The target is a C40 family peptidase from Pseudemcibacter aquimaris, possibly a single domain of it: MQNRDDIIMAARSWLGRPWRHQGRSSTGIDCAGLVVLVARSLGLADHDVSGYRRTPHAGRFVAAFREAMEEIRIADLKTGDVILFADGTSPCHVAFYAAGEDQPRIIHAHALRRKVVEEIYTADWQKKAIHAFRFYGVAD

The starting binder was this nanobody, with residues numbered sequentially along each chain: EVQLVESGGGLVQAGGSLRLSCVASGINIEDEAIAWYRQPPGNERDWVATIQGGLINYADSVKGRFTVSRDNAKNTLYLQMNSLEPEDTATYYCWDLFTNIWGQGTLVTVSS

Predicted structure:
């Protein structure tokens, strides 16, 4: 059974790496793709489930996460959880949450920045958070 | 076209060792994230190990017994399996996480 630190170590192993095009990807898929890749890399995703898609539509984006993960309250975030953000008019951005020593951080892929980054989970990001999710089968 | 071909499976006694190979074409294995999975008879596929960049993660059931390595010149991923147990009996697959391509598998049978 993987623990929460394993999730964040896996996410951090992608830092700085360009998002690799699998032929056809949209901006929203890059952020969700990181979550899919981390889950796959740790055996946390059912390989027979097709709920993880590279190009989720806005409404299907939330539904895909609800199918694959436990939805939790944003107040209950722990290291290794996933946050869904509103991006202006569309809820199409996700990041991993990591508890820091002083401040919490997020790890996510930006299509426009074309790489995986880690940054402080600022008040501005917190205001955009609309849903939170936790992988099944993760030890505390 | 991306292809992954596993080989090296066979019959081995409990306590024995075996090395599996996964030869890749159409991708550069150095740049990929590739996992080993296994499917025991009559069961679903179970995650074994993943290599991505410099990070290797193992399932608890194989830690300390199995080792992943790669040979970039041969574009090949290896799974070294030591201290094999009957419960390691399965068809072993490699899986490229980026392309979602699976190999055809290689059967490992561990006899008591």
């Amino acid at each position: 059974m993987q623990n929460r630190d394993d999730i964040i170590m896996a996410a951090r192993s992608w830092l700085g790496r360009p998002w690799r095009h699998q032929g056809r990807s949209s901006t929203g898929i890059d952020c969700a793709g990181l979550v899919v890749l981390v889950a796959r890399s740790l055996g946390l995703a059912d390989h027979d489930v097709s709920g993880y898609r590279r190009t989720p539509h806005a409404g299907r984006f939330v539904a895909a996460f609800r199918e694959a993960m436990e939805e939790i309250r944003i107040a209950d975030l722990k290291t290794g959880d996933v946050i869904l953000f509103a991006d202006g008019t569309s809820p199409c951005h996700v990041a991993f949450y990591a508890a820091g020593e002083d401040q919490p951080r997020i790890i996510h892929a930006h299509a426009l920045r074309r790489k995986v980054v880690e940054e402080i989970y600022t008040a501005d990001w917190q205001k955009k958070a609309i849903h939170a999710f936790r992988f099944y089968g993760v030890a505390d | 076209e991306v292809q992954l071909v596993e080989s090296g499976g066979g019959l081995v006694q409990a306590g024995g060792s075996l090395r599996l190979s996964c030869v890749a074409s159409g991708i550069n294995i150095e740049d990929e994230a590739i996992a080993w999975y296994r499917q025991p008879p009559g069961n679903e596929r179970d995650w074994v190990a993943t290599i991505q960049g410099g990070l290797i993660n193992y399932a608890d059931s194989v830690k300390g017994r199995f080792t992943v390595s790669r040979d970039n010149a041969k574009n090949t991923l290896y799974l070294q399996m030591n201290s094999l147990e009957p419960e390691d009996t399965a068809t072993y697959y490699c899986w490229d996480l980026f392309t979602n391509i699976w190999g055809q598998g290689t059967l490992v049978t561990v006899s008591s």

All structures and binding outcomes here are computed predictions, not assay results.

The first step was L97Y/F98R/N100P, all in CDR3. L97 had rested against target R40 and S41, F98 against target W14, R17, R20 and L37, and N100 had only grazed target R40. The variant ranked far lower, and no reliable binding mode emerged. A positive charge replacing a ring beside target arginines was a plausible cause, though the proline could also have distorted the loop.

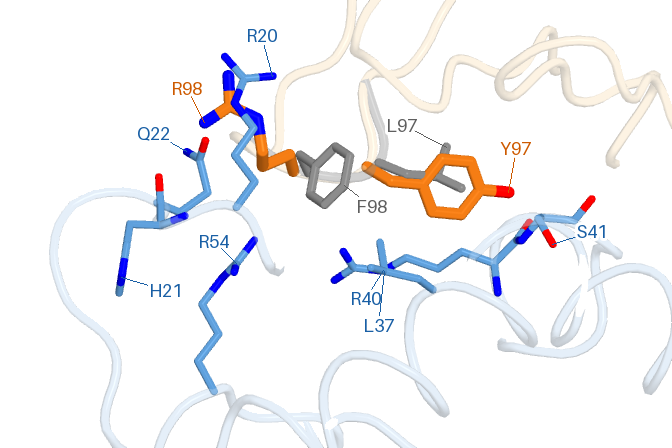
L97Y/F98R overlaid on the earlier pose near target R20, L37, R40 and S41, with old side chains gray, new ones orange and target residues blue. In every panel, a dashed line is a polar contact in that particular model; a bond that most other predictions lack is treated as absent in the text.

Next came E32D/A33S/Q52Y. In CDR1, E32 had brushed target R17 and A33 had touched target W14. Q52 in CDR2 had hydrogen-bonded to the target's S13, W14 and A10 backbone. The predicted effect was strongly negative, leaving the complex without a dependable pose. Tyrosine may have been too bulky for the glutamine's space, but the swaps were not tried separately.

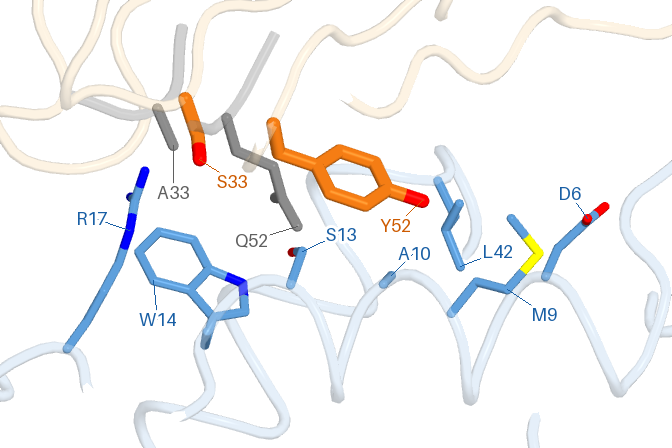
Q52Y/A33S beside target A10, S13, W14 and R17.

T50L replaced a CDR2 threonine that lay against target S41 and hydrogen-bonded to its backbone. The calculation heavily disfavored it and could not settle on a placement. Leucine is larger and lacks a hydroxyl, so it probably lost the bond and crowded a close fit.

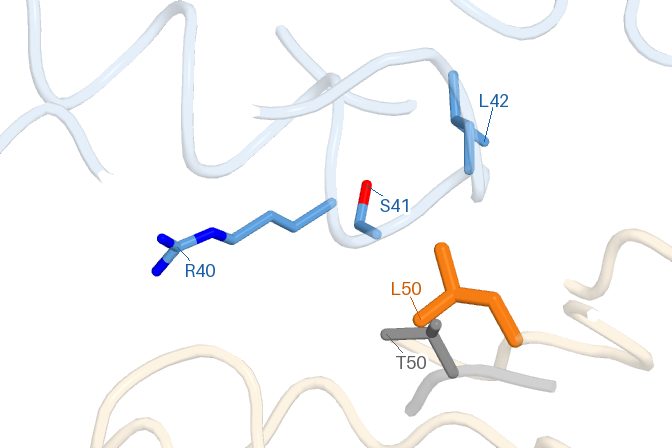
T50L next to target R40, S41 and L42.

W95D changed a CDR3 tryptophan that had leaned on target R40. This variant was predicted to bind more tightly and became the template, the design on which further swaps were made. D95 formed a salt bridge with R40, and binder N100 gained a hydrogen bond to the same arginine, while framework W47 lost touch with target Q2. Pairing the arginine's charge was apparently worth more than covering it with a ring.

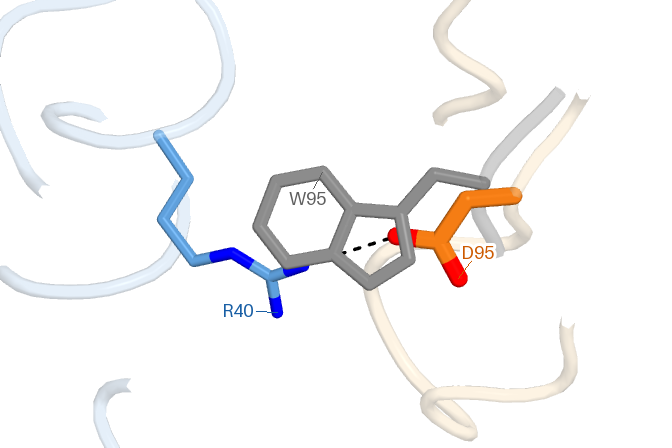
W95D facing target R40.

E32I/L55P/N100L touched every CDR. In the template, E32 had made a salt bridge with target R20, L55 had sat on target M9 and A10, and N100 had bonded to target R40. The result ranked much lower, with no trustworthy pose. Nonpolar side chains could not keep either arginine interaction, and proline may have strained CDR2.

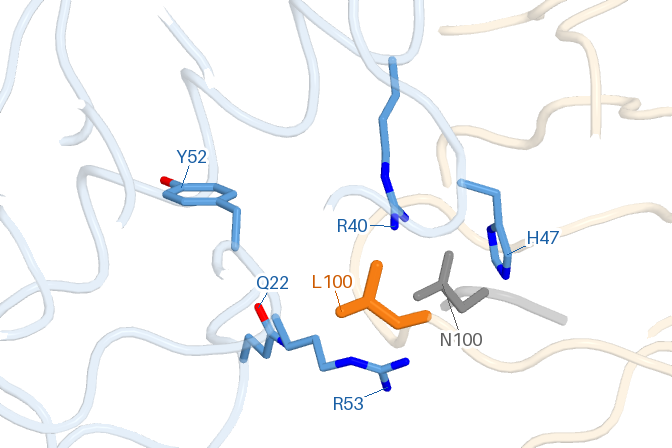
N100L among target Q22, R40 and H47.

G53F/N57L put hydrophobic side chains into CDR2, where G53 had made no lasting contact and N57 had touched target L42. The predicted effect was positive, and both swaps entered the template. F53 spread over target S13, W14 and R17, while L57 stayed on L42. Binder W47 regained target Q2, although binder D31, A33 and Q52 lost contacts with target R17, W14 and S13, respectively. The ring likely covered unused surface, and leucine was a natural partner for L42, but their shares could not be separated.

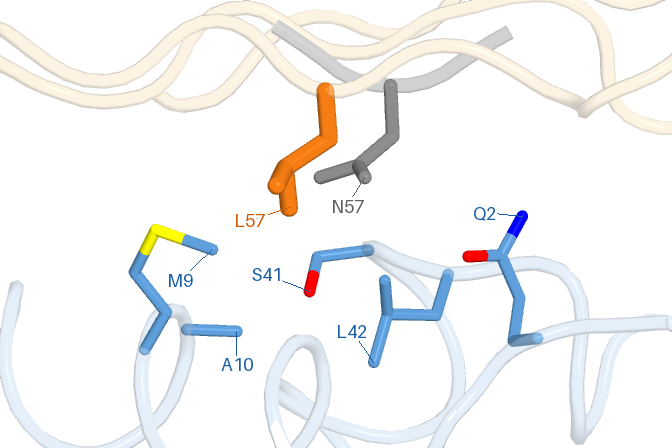
N57L near target M9, A10, S41 and L42.

The following step was Q52I/L57F/L97H. Q52 had been bonded to target S13 and the A10 backbone, and L57 had touched target L42. L97 had lain on target R40 and S41, with a backbone hydrogen bond to R40. The combination ranked higher and was carried forward as the template. I52 settled against target W14, and F57 reached target D6, M9 and A10 as well as L42. H97 kept the R40 contacts but not S41, and the backbone of binder D31 bonded to target S26. Broader nonpolar coverage of the target's helices seemed to outweigh the glutamine's lost bonds.

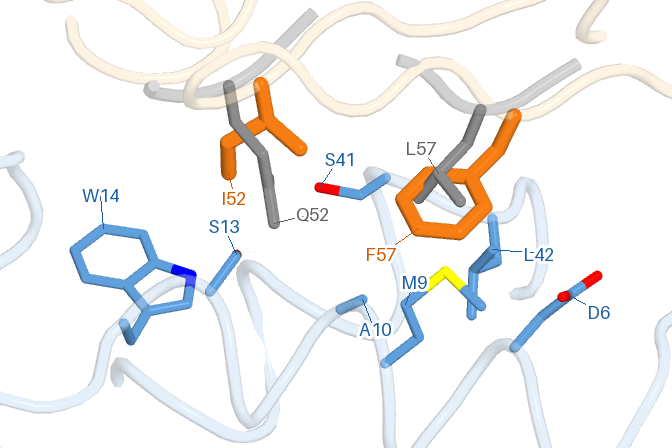
L57F/Q52I against target D6, M9, A10, W14 and L42.

F57L/F98Q exchanged two phenylalanines. F57 had covered target D6, M9, A10 and L42, and F98 by now lay among target W14, S25, S26 and L37. The pair was predicted to be severely damaging. L57 retained only D6 and L42, and Q98 lost L37. New hydrogen bonds, from Q98 to the target S26 backbone and from binder W47 to the target S41 backbone, apparently could not repay the lost hydrophobic contact.

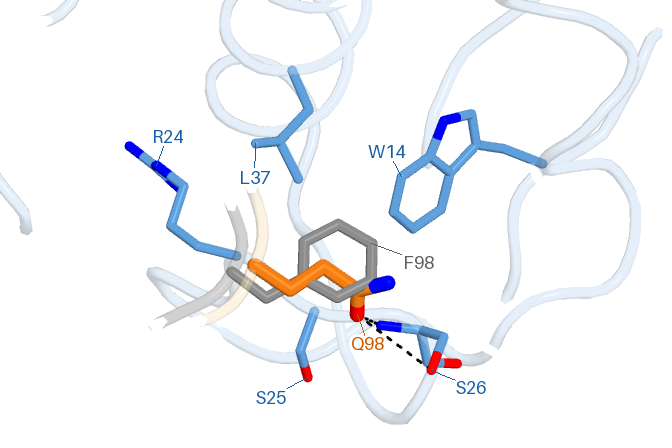
F98Q among target W14, S25, S26 and L37.

F98Q was then tried alone, removing the ring from target W14, S25, S26 and L37. Predicted binding was far weaker. The nanobody shifted, and Q98 ended up against target R60, bonded to its backbone. Binder W47 lost target S41, and binder F57 lost target M9. This suggested that the ring helped anchor the whole pose.

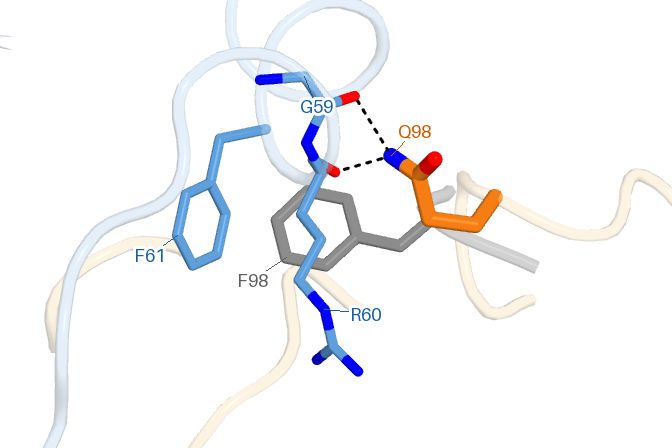
F98Q near target G59, R60 and F61, with the old binder overlaid on the new pose.

F57L by itself shortened the side chain spanning target D6, M9, A10 and L42. It ranked lower, though less drastically than F98Q. L57 touched target D6, S41 and L42 but missed M9 and A10, even as binder L55 picked up A10. Phenylalanine's greater reach probably bridged the two helices better, which would account for some of the gain from Q52I/L57F/L97H.

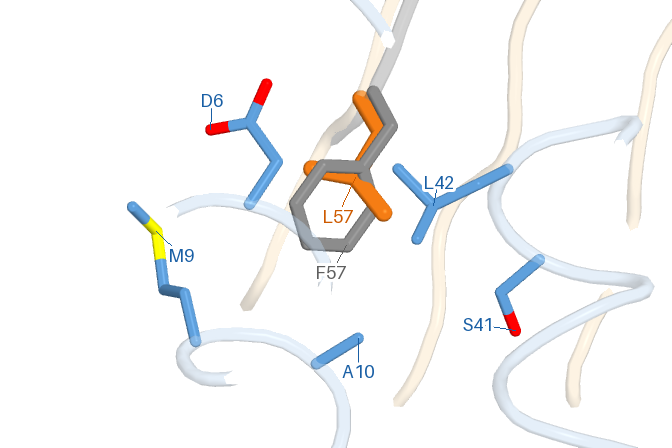
F57L beside target D6, M9, A10, S41 and L42.

F57L/D95W/F98Q combined those two swaps with a change at D95, the salt-bridge partner of target R40. The calculation strongly disfavored it. W95 merely rested on R40, and binder N100 lost its bond there. L57 again gave up target M9 and A10, and Q98 gave up target L37, while binder I52 slid from target W14 to A10 and S13. The hydrogen bonds seen with F57L/F98Q returned, but seemingly could not offset the weakened packing and the missing charge pair.

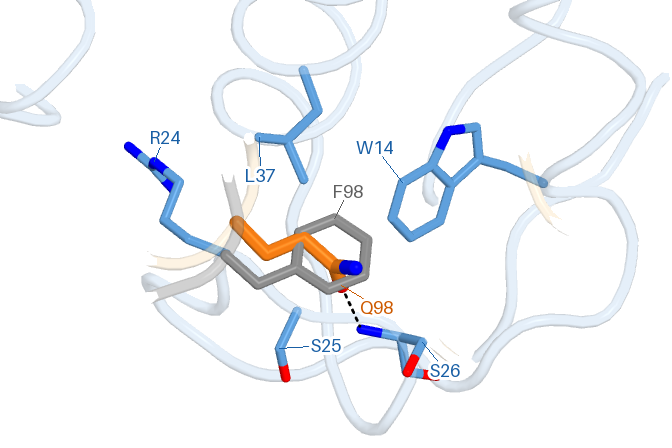
F98Q, from F57L/D95W/F98Q, near target W14, S25, S26 and L37.

F53L/L55I/F57G reworked CDR2. F53 had covered target S13, W14, R17 and S26, L55 had touched target M9, and F57 had spanned target D6, M9, A10 and L42. The predicted effect was sharply negative, and no convincing complex formed. Removing both rings probably stripped away much of the loop's contact surface.

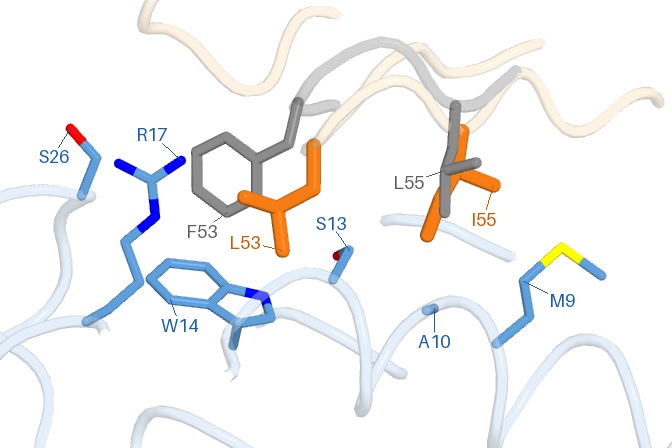
F53L/L55I overlaid on the earlier pose by target M9, S13, W14 and R17.

D95W alone restored the starting tryptophan in place of the aspartate paired with target R40. The variant was predicted to bind much more weakly. W95 lay against R40, but the salt bridge and binder N100's hydrogen bond were gone. This mirrored W95D and supported the reading that R40 was best met by a negative charge.

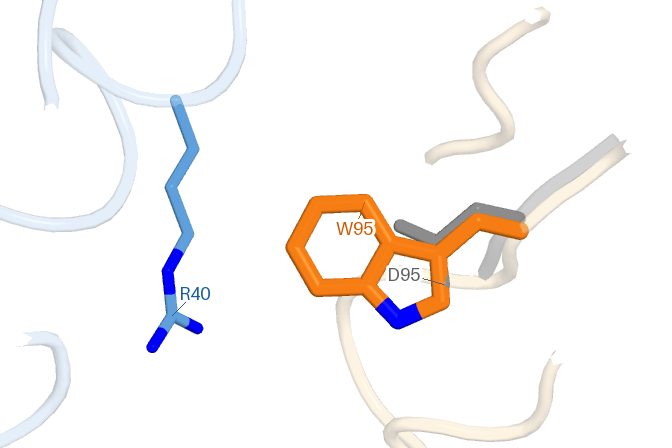
D95W facing target R40.

F98W enlarged the ring nestled among target W14, S25, S26 and L37. It ranked far below the template and yielded no credible pose, so there were no contacts to explain the drop. Since glutamine had also fared badly, the site probably required both phenylalanine's nonpolar character and its size.

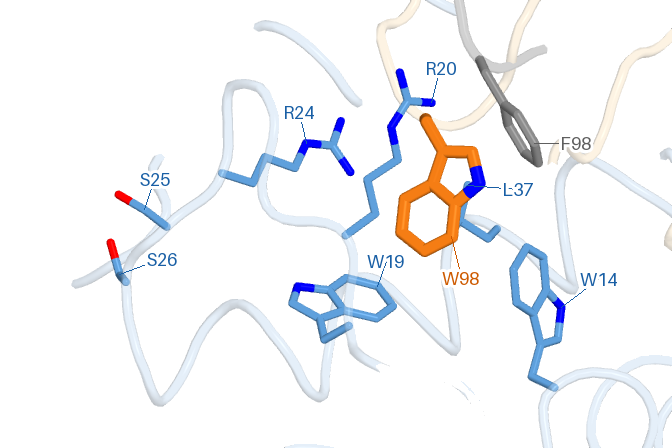
F98W among target W14, R24, S25, S26 and L37.

In F53S/L55F/Y58W, the outgoing CDR2 residues were F53 on target S13, W14, R17 and S26, L55 on target M9, and Y58, which only skimmed target Q2. The set was predicted to be very damaging. S53 hydrogen-bonded to target R17 and the S13 backbone, F55 touched target M9 and S13, and the W58 backbone bonded to Q2. Binder D31 traded target S26 for R17, binder A33 and I52 gained target W14 and S13, respectively, and binder N100 let go of target R40. Losing the ring over W14 may have outweighed the new contacts, although no variant isolated it.

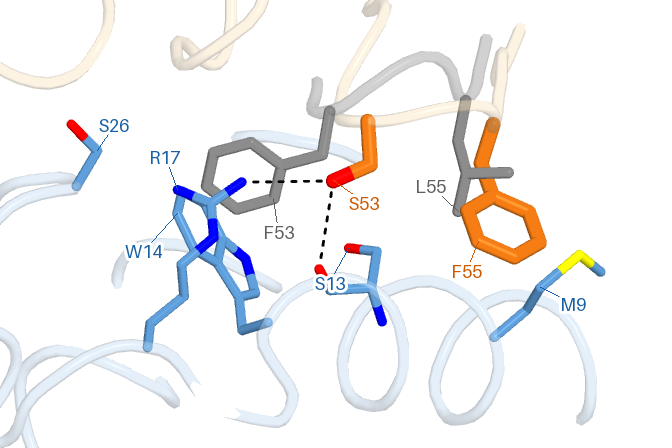
F53S/L55F by target M9, S13, W14 and R17.

The best design overall was the template carrying Q52I/G53F/N57F/W95D/L97H. It ranked far higher than the start and had a confidently predicted interface: EVQLVESGGGLVQAGGSLRLSCVASGINIEDEAIAWYRQPPGNERDWVATIIFGLIFYADSVKGRFTVSRDNAKNTLYLQMNSLEPEDTATYYCDDHFTNIWGQGTLVTVSS

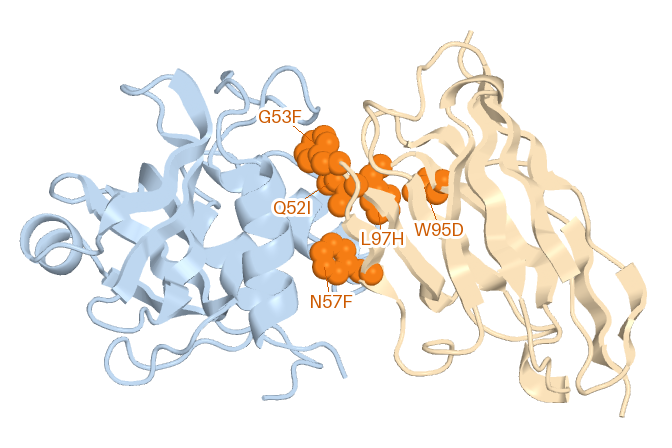
The final complex, with the target pale blue, the binder pale orange and side chains changed from the start as orange spheres.

The predictions favored a binder that covered the target's helical surface with well-fitted hydrophobic side chains and paired with the charge of target R40. Single swaps gave the clearest support for phenylalanine at binder 98, against target W14 and L37; phenylalanine at 57, across target M9, A10 and L42; aspartate at 95, opposite R40; and a small hydrogen-bonding threonine at 50, against target S41. Binder I52 and F53 around target W14, and H97 beside R40, were favored only as parts of combined steps. Binder N100 added a bond to R40, L55 covered target M9, and framework W47 lay over target Q2 and S41 to G43.

The changes to avoid, by these predictions, were a polar or larger side chain at binder 98, a smaller one at 57, leucine at 50 and loss of the acid at 95. Combinations that introduced proline or shrank F53 also ranked poorly, and extra hydrogen bonds did not rescue variants that had given up a well-placed phenylalanine.